Side-chain edits in a nanobody designed against bacterial thiamine-phosphate synthase

The starting design was a 126-residue nanobody, modelled with its CDR2 and CDR3 loops lying across a patch of loops and helix on bacterial thiamine-phosphate synthase. All structures and binding outcomes described here were predicted by computation, and none was measured.

Target sequence: MSLHPFPYQLYLVISEADCMGRNFVKVAEQAILGGVDVIQLREKNSSTDSFLTKALQLIELTEKYSIPLIINDHVEVAEKINAAGIHVGNSDAAPTYLRQQTHLSKKIIGYSIEYLSQLDNEQTAVSDYLGISPVFSTDTKTDTVTEWGLEGIKTIRQLTDKPLVAIGHIHSGNAKEVINAGADCIAVVSAICGAPDPQKAAYQLKNEILK

Starting nanobody: EVQLLESGGGLVQAGDSLRLSCAASGRTSSIYTMGWFRQAPGKEREFVAAINWFPDYTYYADSVKGRFTISRDNAKNTVYLQMNSLKPEDTAIYYCAAKTRSERLPISSPESWSYWGQGTQVTVSS

In silico complex, binder last:
Amino acid sequence: MSLHPFPYQLYLVISEADCMGRNFVKVAEQAILGGVDVIQLREKNSSTDSFLTKALQLIELTEKYSIPLIINDHVEVAEKINAAGIHVGNSDAAPTYLRQQTHLSKKIIGYSIEYLSQLDNEQTAVSDYLGISPVFSTDTKTDTVTEWGLEGIKTIRQLTDKPLVAIGHIHSGNAKEVINAGADCIAVVSAICGAPDPQKAAYQLKNEILK
Amino acid sequence: EVQLLESGGGLVQAGDSLRLSCAASGRTSSIYTMGWFRQAPGKEREFVAAINWFPDYTYYADSVKGRFTISRDNAKNTVYLQMNSLKPEDTAIYYCAAKTRSERLPISSPESWSYWGQGTQVTVSS
């Protein structure tokens, strides 16, 4: 059972690099204006200081619009900026551990699912939402990336009532199928961050989700 | 169909403290954020503070940071505004407000708020 409701439909995952040379805070604001409900900062290979600097810029924006900011992996940064939540995978701090930390115990915790047996574990039990990634891959079978697909989402939905956030090559053309398969929320990176007009891209995606 | 009832206003001296309360009733399940605006004579209504139902997160106008604290009591569907170190410029009618999930306008914009209380007067003398 979730500790908190997760009532979001469109979830932006953003890094500075994903914004194609544009100011990532302005891209995030355009996304909010287009209908994004929640934002995750996810920076690969950034120093803690660099990540903190970017998190401080985004939290100022997300507070302006009362949008939750979720920090990927970085427990120290999430605590320091008083983020709304944190998202973790199997190689990161465990959700049970996060619930024991004074500053994070009542925050949003997201947990990535890589295989079905995770649905029965104690980490899922204390998490607010589950990340399902990747839903789609454009790679051939020779690329060893595991893919859930629509059937994977359907299977997961039958096994849990937890909120499901689906991510992986989702766009306006396939988002409704993902929702129909059982996802509660769609998360994207390039469909918004890489779009010529992030606000319009967010609008179009939100409209497809709500159909 | 959400009703908001403010209480706790009054006349105080500069430097004093005052606590406002706002009780929500009706269809409260649609509310994600509750907060306070204020309106001084001759001025527009301005944002003061807000608190989310979920996640537990607070917002403050720069002019009140460090002096005002917003909190809530889940059992009573009530939010509180603790106002410390009051100044004459804090004199205003204080309005409780409730926000639905509309993320297209800043939290400080009155248009982003769906429900409003009747207001309670706070007067800070000298």
């Amino acid at each position: 059972m979730s500790l908190h409701p997760f009532p979001y439909q469109l979830y932006l995952v953003i890094s500075e690099a994903d914004c194609m040379g544009r100011n990532f805070v302005k891209v995030a604001e355009q996304a909010i204006l287009g209908g994004v409900d929640v934002i995750q900062l996810r920076e690969k290979n950034s120093s803690t200081d660099s990540f903190l600097t970017k998190a401080l810029q985004l939290i100022e924006l997300t507070e302006k619009y009362s949008i939750p900011l979720i920090i990927n992996d970085h427990v120290e940064v999430a605590e320091k900026i008083n983020a709304a939540g944190i998202h973790v995978g199997n190689s990161d701090a465990a959700p049970t551990y996060l619930r024991q930390q004074t500053h994070l115990s009542k925050k949003i915790i997201g947990y990535s699912i890589e295989y079905l047996s995770q649905l029965d574990n104690e980490q899922t039990a204390v998490s607010d939402y589950l990340g399902i990634s990747p839903v789609f891959s454009t790679d051939t079978k020779t690329d060893t990336v595991t893919e859930w697909g629509l059937e994977g989402i359907k299977t997961i939905r039958q096994l849990t009532d937890k909120p499901l956030v689906a991510i992986g090559h989702i766009h306006s053309g396939n988002a409704k199928e993902v929702i129909n398969a059982g996802a509660d929320c769609i998360a994207v990176v390039s469909a918004i961050c890489g779009a010529p007009d992030p606000q319009k891209a967010a609008y179009q995606l939100k409209n497809e989700i709500l159909k | 169909e959400v009703q908001l009832l403010e209480s706790g206003g009054g006349l105080v001296q500069a430097g004093d403290s005052l606590r406002l309360s706002c009780a929500a009733s009706g269809r409260t399940s649609s509310i994600y954020t509750m907060g306070w605006f204020r309106q001084a004579p001759g001025k527009e209504r301005e944002f003061v503070a807000a608190i989310n139902w979920f996640p537990d997160y607070t917002y403050y106008a720069d002019s009140v940071k460090g002096r005002f604290t917003i909190s809530r009591d889940n059992a009573k569907n009530t939010v509180y505004l603790q106002m410390n170190s009051l100044k004459p410029e804090d004199t205003a009618i204080y309005y409780c407000a409730a926000k639905t999930r509309s993320e297209r306008l800043p939290i400080s914009s009155p248009e982003s708020w769906s429900y409003w209380g009747q207001g309670t007067q706070v007067t800070v003398s000298s």

Residues were numbered sequentially along each chain, without an antibody scheme. In the binder's CDR2, F54 lay against target residues H4 to P7 and, together with P55, touched target I108. Binder Y57 hydrogen-bonded to target E63, and binder Y59 rested on target E63 and S66. In CDR3, R101 formed a salt bridge with target D37, while P106 and I107 met the target stretch from K64 to S66. Each candidate was made from the parent sequence, meaning the best design at that point, and every edit was in the binder.

The first candidate, Y to T at position 32, was favored by the calculation. This CDR1 tyrosine had leaned on target P7, whereas the smaller threonine made no lasting contact with the target. The ring therefore seemed dispensable, although the contacts did not explain why removing it helped. T32 entered the parent sequence.

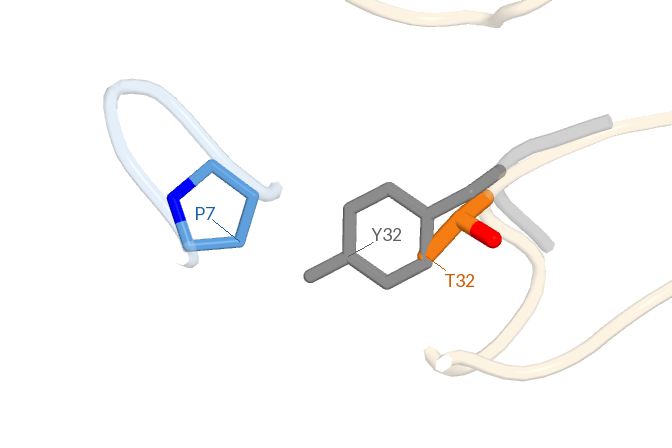
Y to T at position 32 beside target P7, with the old side chain in gray, the new one in orange and the target in blue. Dashes in these pictures mark polar contacts in a single prediction; the description keeps to bonds found in a majority of the models.

With Y to F at position 57, computed binding went down sharply. The CDR2 tyrosine had sat against target E63, N82 and A84, hydrogen-bonding to E63 and to the backbone of N82. The edited binder could not be placed reliably on the target. Since phenylalanine lacks only the hydroxyl, those polar bonds probably anchored the loop.

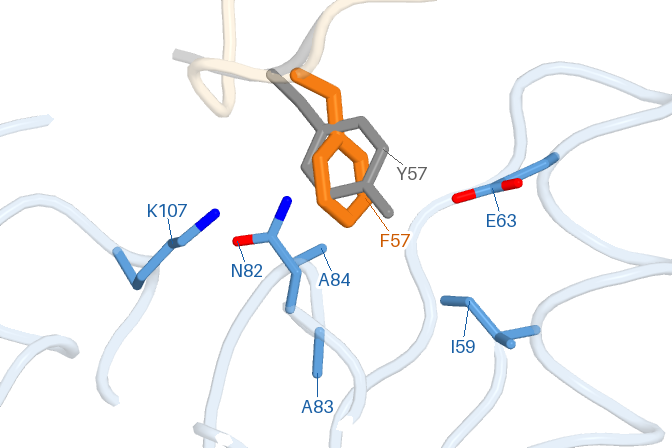
Y to F at position 57, among target residues including E63, N82 and A84.

Changing R to T at position 104 was predicted to be highly damaging. In CDR3, the arginine had touched target G35 while lying near the like charge of target K206. Threonine removed that possible repulsion, yet no dependable complex emerged, suggesting that the long side chain's reach was worth more than any electrostatic cost.

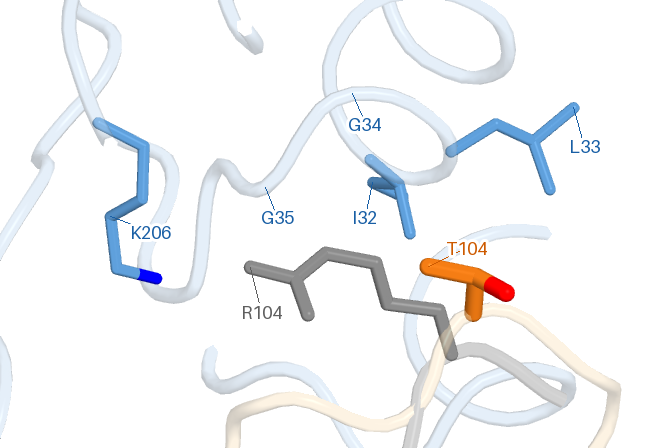
R to T at position 104, with target I32, L33, G34, G35 and K206.

A candidate combining S to G at position 29 with P to V at position 106 underperformed badly in silico. S29 in CDR1 had no persistent target partner, while P106 in CDR3 had rested on target K64 and Y65. The new binding geometry was uncertain. Gaining a glycine and losing a proline can both loosen a loop, so neither edit could be blamed alone.

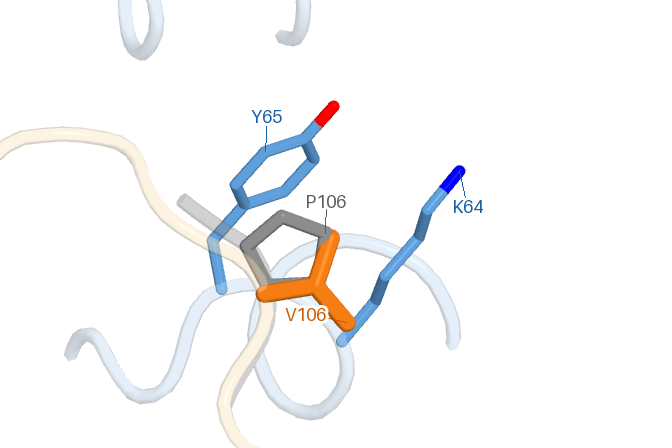
P to V at position 106, next to target K64 and Y65.

The single edit P to E at position 106 was disfavored by the calculation. Glutamate kept the contacts with target K64 and Y65 and added a salt bridge to K64. Elsewhere, binder F54 gained a backbone hydrogen bond to target Y8, and binder R104 reached target I32. These additions did not account for the decline; proline's restraint of the backbone may have mattered more than an extra charge pair.

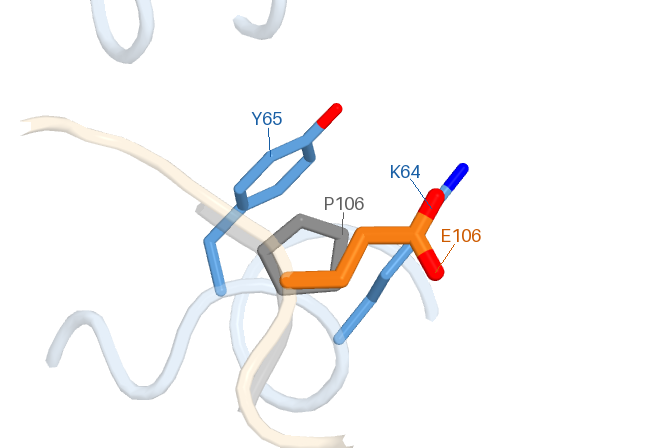
P to E at position 106, next to target K64 and Y65.

Computed binding fell steeply after Y to L at position 59. The CDR2 tyrosine had covered target E63 and S66, and with leucine the prediction settled on no clear arrangement. A shorter, branched side chain presumably could not reproduce the ring's broad, flat surface. The parent sequence still differed from the start only by T32.

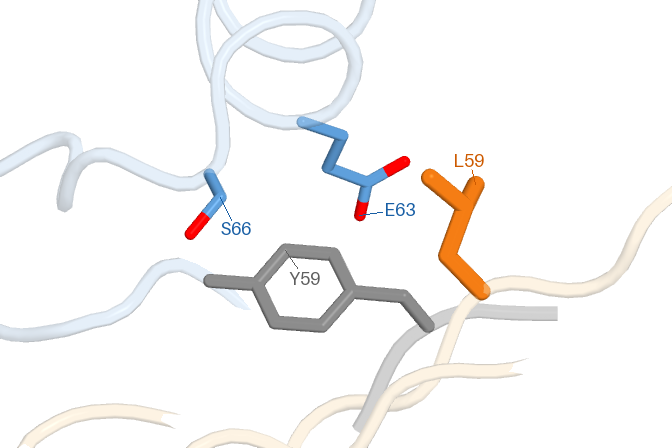
Y to L at position 59, with target E63 and S66.

A candidate pairing F to W at position 54 with R to L at position 101 outperformed the parent sequence in silico. F54 had contacted target P5, P7 and I108, whereas the larger tryptophan spread over H4, P5, F6, Y8, I108 and D128. At position 101, the salt bridge to target D37 gave way to leucine resting on target P7 and Y8. Added nonpolar surface plausibly suited this segment rich in prolines and aromatic rings, but the two contributions were not separated. Both edits were carried forward.

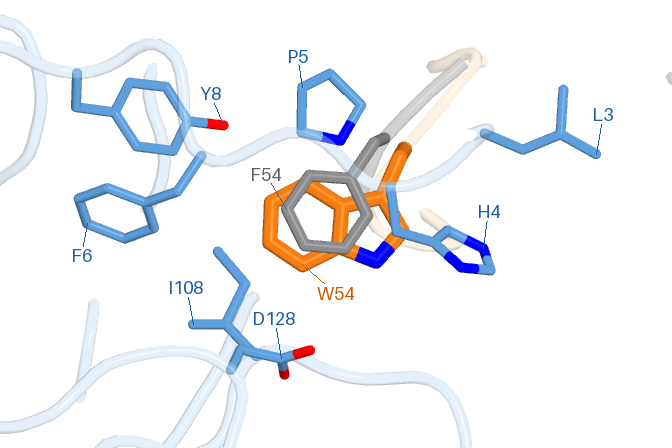
F to W at position 54, among target residues including H4, P5, F6, Y8, I108 and D128.

Together, Y to D at position 57 and I to P at position 107 were strongly disfavored by the calculation. Y57 had bonded to target E63 and N82, and I107 had touched target S66 while sharing a main-chain hydrogen bond with target K64. No trustworthy placement was found for the candidate. Either edit could have been responsible, since aspartate would bring negative charge toward E63 and proline has no backbone amide hydrogen to donate.

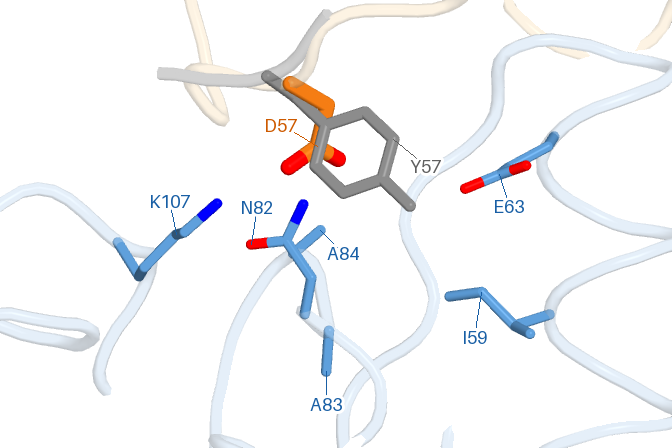
Y to D at position 57, laid onto the earlier design's pose near target E63, N82, A83 and A84.

The edit W to S at position 54 sent computed binding far down. In place of tryptophan's broad coverage, serine only grazed target H4, A84 and K107. New contacts from binder L101 to target D37 and from binder R104 to target I32 apparently could not compensate for the missing ring.

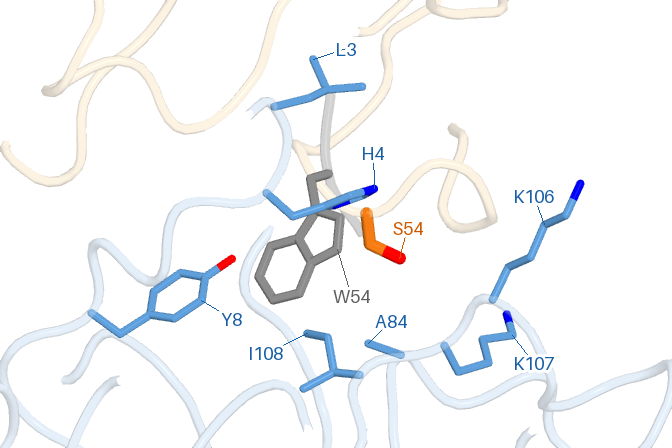
W to S at position 54, among target residues including H4, A84, K107 and I108.

Substituting W to R at position 54 was predicted to be severely damaging. Tryptophan had spanned the target's N-terminal segment, I108 and D128, but with arginine the binder had no well-defined position. Arginine is large and could in principle pair with D128, so the site seemed to need an aromatic face more than length or charge.

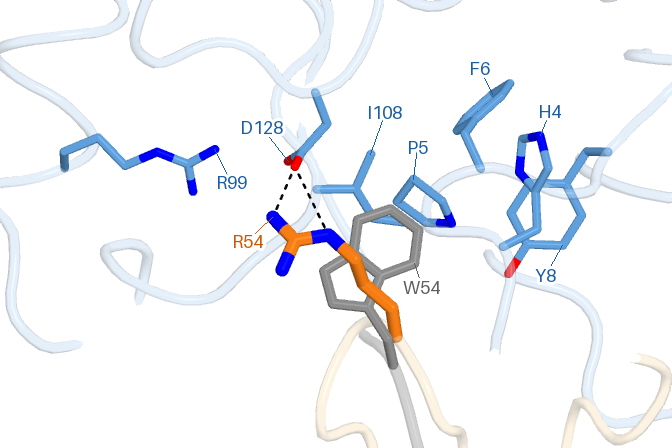
W to R at position 54, among target residues including H4, Y8, R99 and D128.

The candidate carrying Y to K at position 59 underperformed in silico by a wide margin. Lysine might have complemented target E63, on which the tyrosine had rested along with S66, but the modelled complex was unreliable. As with leucine, loss of the ring was the likely cause.

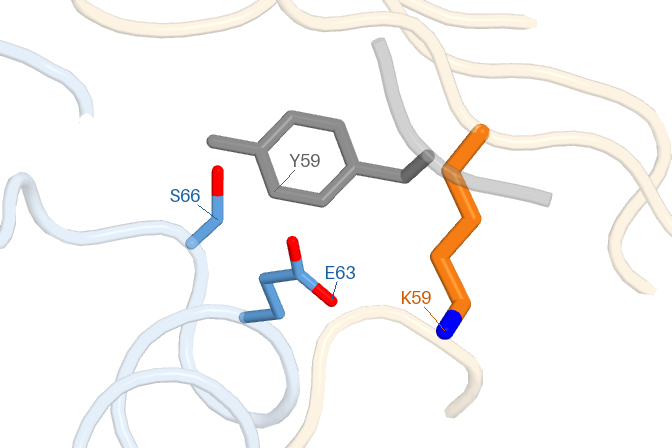
Y to K at position 59, with target E63 and S66.

When W to F at position 54 was combined with D to E at position 56, computed binding dropped greatly. Phenylalanine retained only target P5 and D128 from tryptophan's partners. D56 had made a backbone hydrogen bond with target K107, whereas the longer glutamate merely brushed target K106 and K107. Both CDR2 positions lost contact, and their shares of the decline remained unresolved.

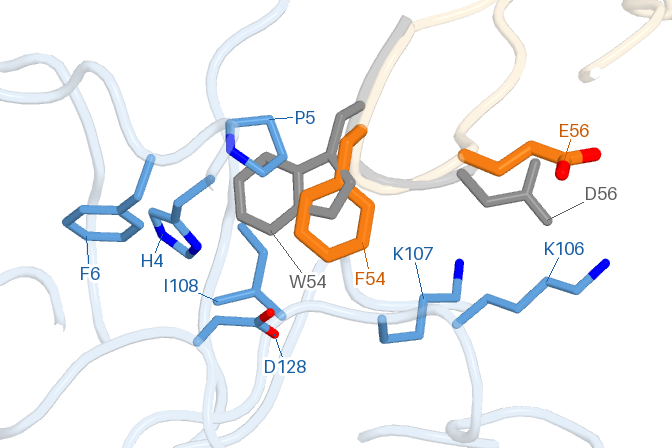
W to F at position 54 and D to E at position 56, among target residues including P5, K106, K107 and D128.

Changing W to M at position 53 was predicted to be highly advantageous. Neither residue at this CDR2 position held a steady contact with the target. However, neighboring W54 left target I108, gained target K106 and K107, and formed a hydrogen bond to target D128. The effect was probably indirect, with the slimmer, more flexible methionine letting the loop settle differently. M53 joined T32, W54 and L101 in the parent sequence.

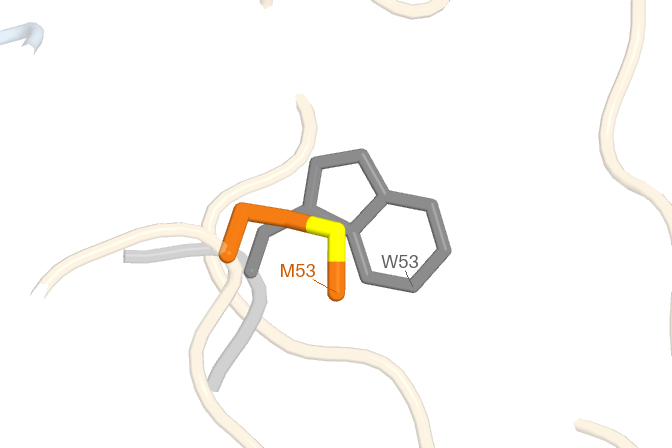
W to M at position 53, with no target residue close enough to be drawn.

The calculation heavily disfavored P to V at position 55 combined with Y to R at position 57. P55 had nestled against target A84, K107 and I108, while Y57 had bonded to target E63 and lain along N82 to A84. The candidate's orientation on the target could not be established. A changed loop shape, loss of the tyrosine, or both could explain this.

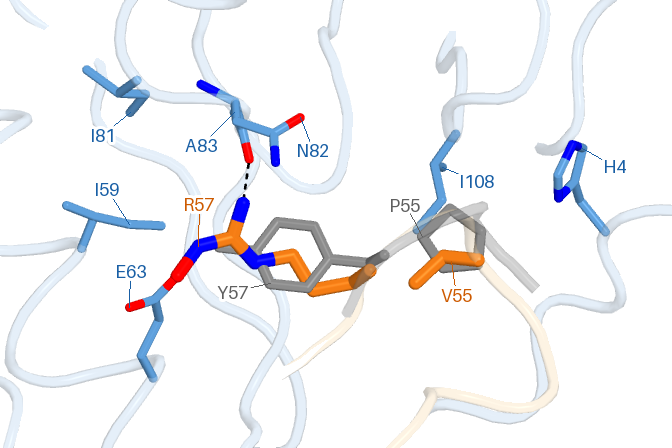
P to V at position 55 and Y to R at position 57, among target residues including E63, N82, A83 and I108.

With I to V at position 107, computed binding went down markedly. Valine preserved both the main-chain hydrogen bond to target K64 and the contact with target S66. The contacts thus left unexplained why removing a single carbon cost so much, and isoleucine was retained.

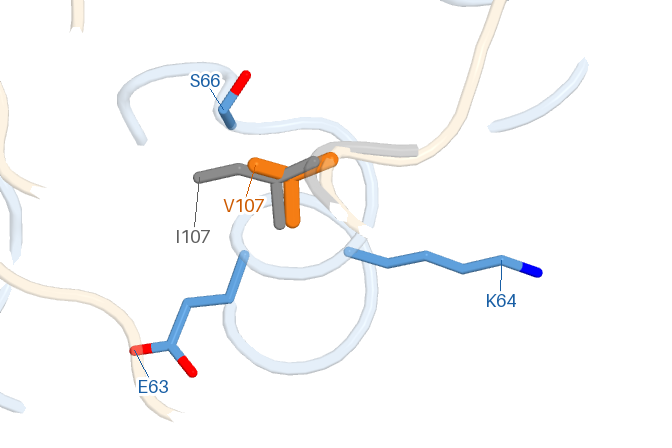
I to V at position 107, with target E63, K64 and S66.

The best design overall carried Y to T at position 32, W to M at position 53, F to W at position 54 and R to L at position 101. It far outperformed the starting design in silico, and its interface was predicted with confidence.

Final nanobody: EVQLLESGGGLVQAGDSLRLSCAASGRTSSITTMGWFRQAPGKEREFVAAINMWPDYTYYADSVKGRFTISRDNAKNTVYLQMNSLKPEDTAIYYCAAKTLSERLPISSPESWSYWGQGTQVTVSS

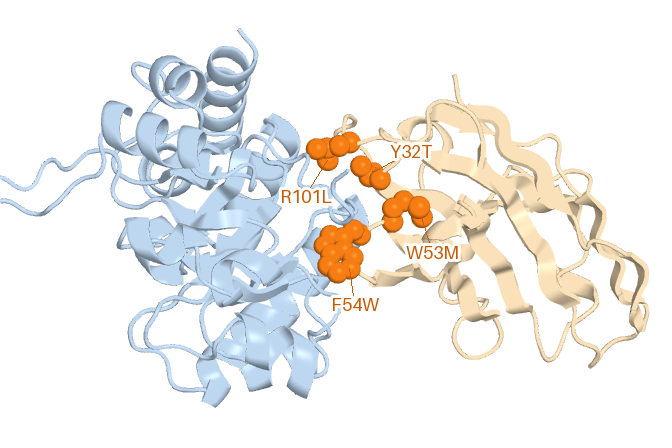
The whole final complex, with the target in pale blue, the binder in pale orange and the side chains that differ from the start as orange spheres.

Against this target, the predictions favored an aromatic CDR2 surface. This meant tryptophan at binder position 54 against target H4, K106, K107 and D128, tyrosine at 57 with its hydroxyl available to target E63, and tyrosine at 59 over target E63 and S66. They preferred methionine to tryptophan at 53 and threonine to tyrosine at 32, although neither new residue engaged the target steadily. Binder P55 and D56 also lined the interface, but were edited only alongside other positions.

In CDR3, the favored arrangement had arginine at 104 reaching the target backbone at L33 and G34, proline at 106 on target K64 and Y65, and isoleucine at 107 bonding through its backbone to target K64. It also included nonpolar L101 on target P7 and Y8, never tested alone, and the unedited K99 bonding to target S66. The calculations argued against giving up the rings at 54 and 59 or the hydroxyl at 57, shortening 104 or 107, and trading a well-fitted side chain for a prospective salt bridge.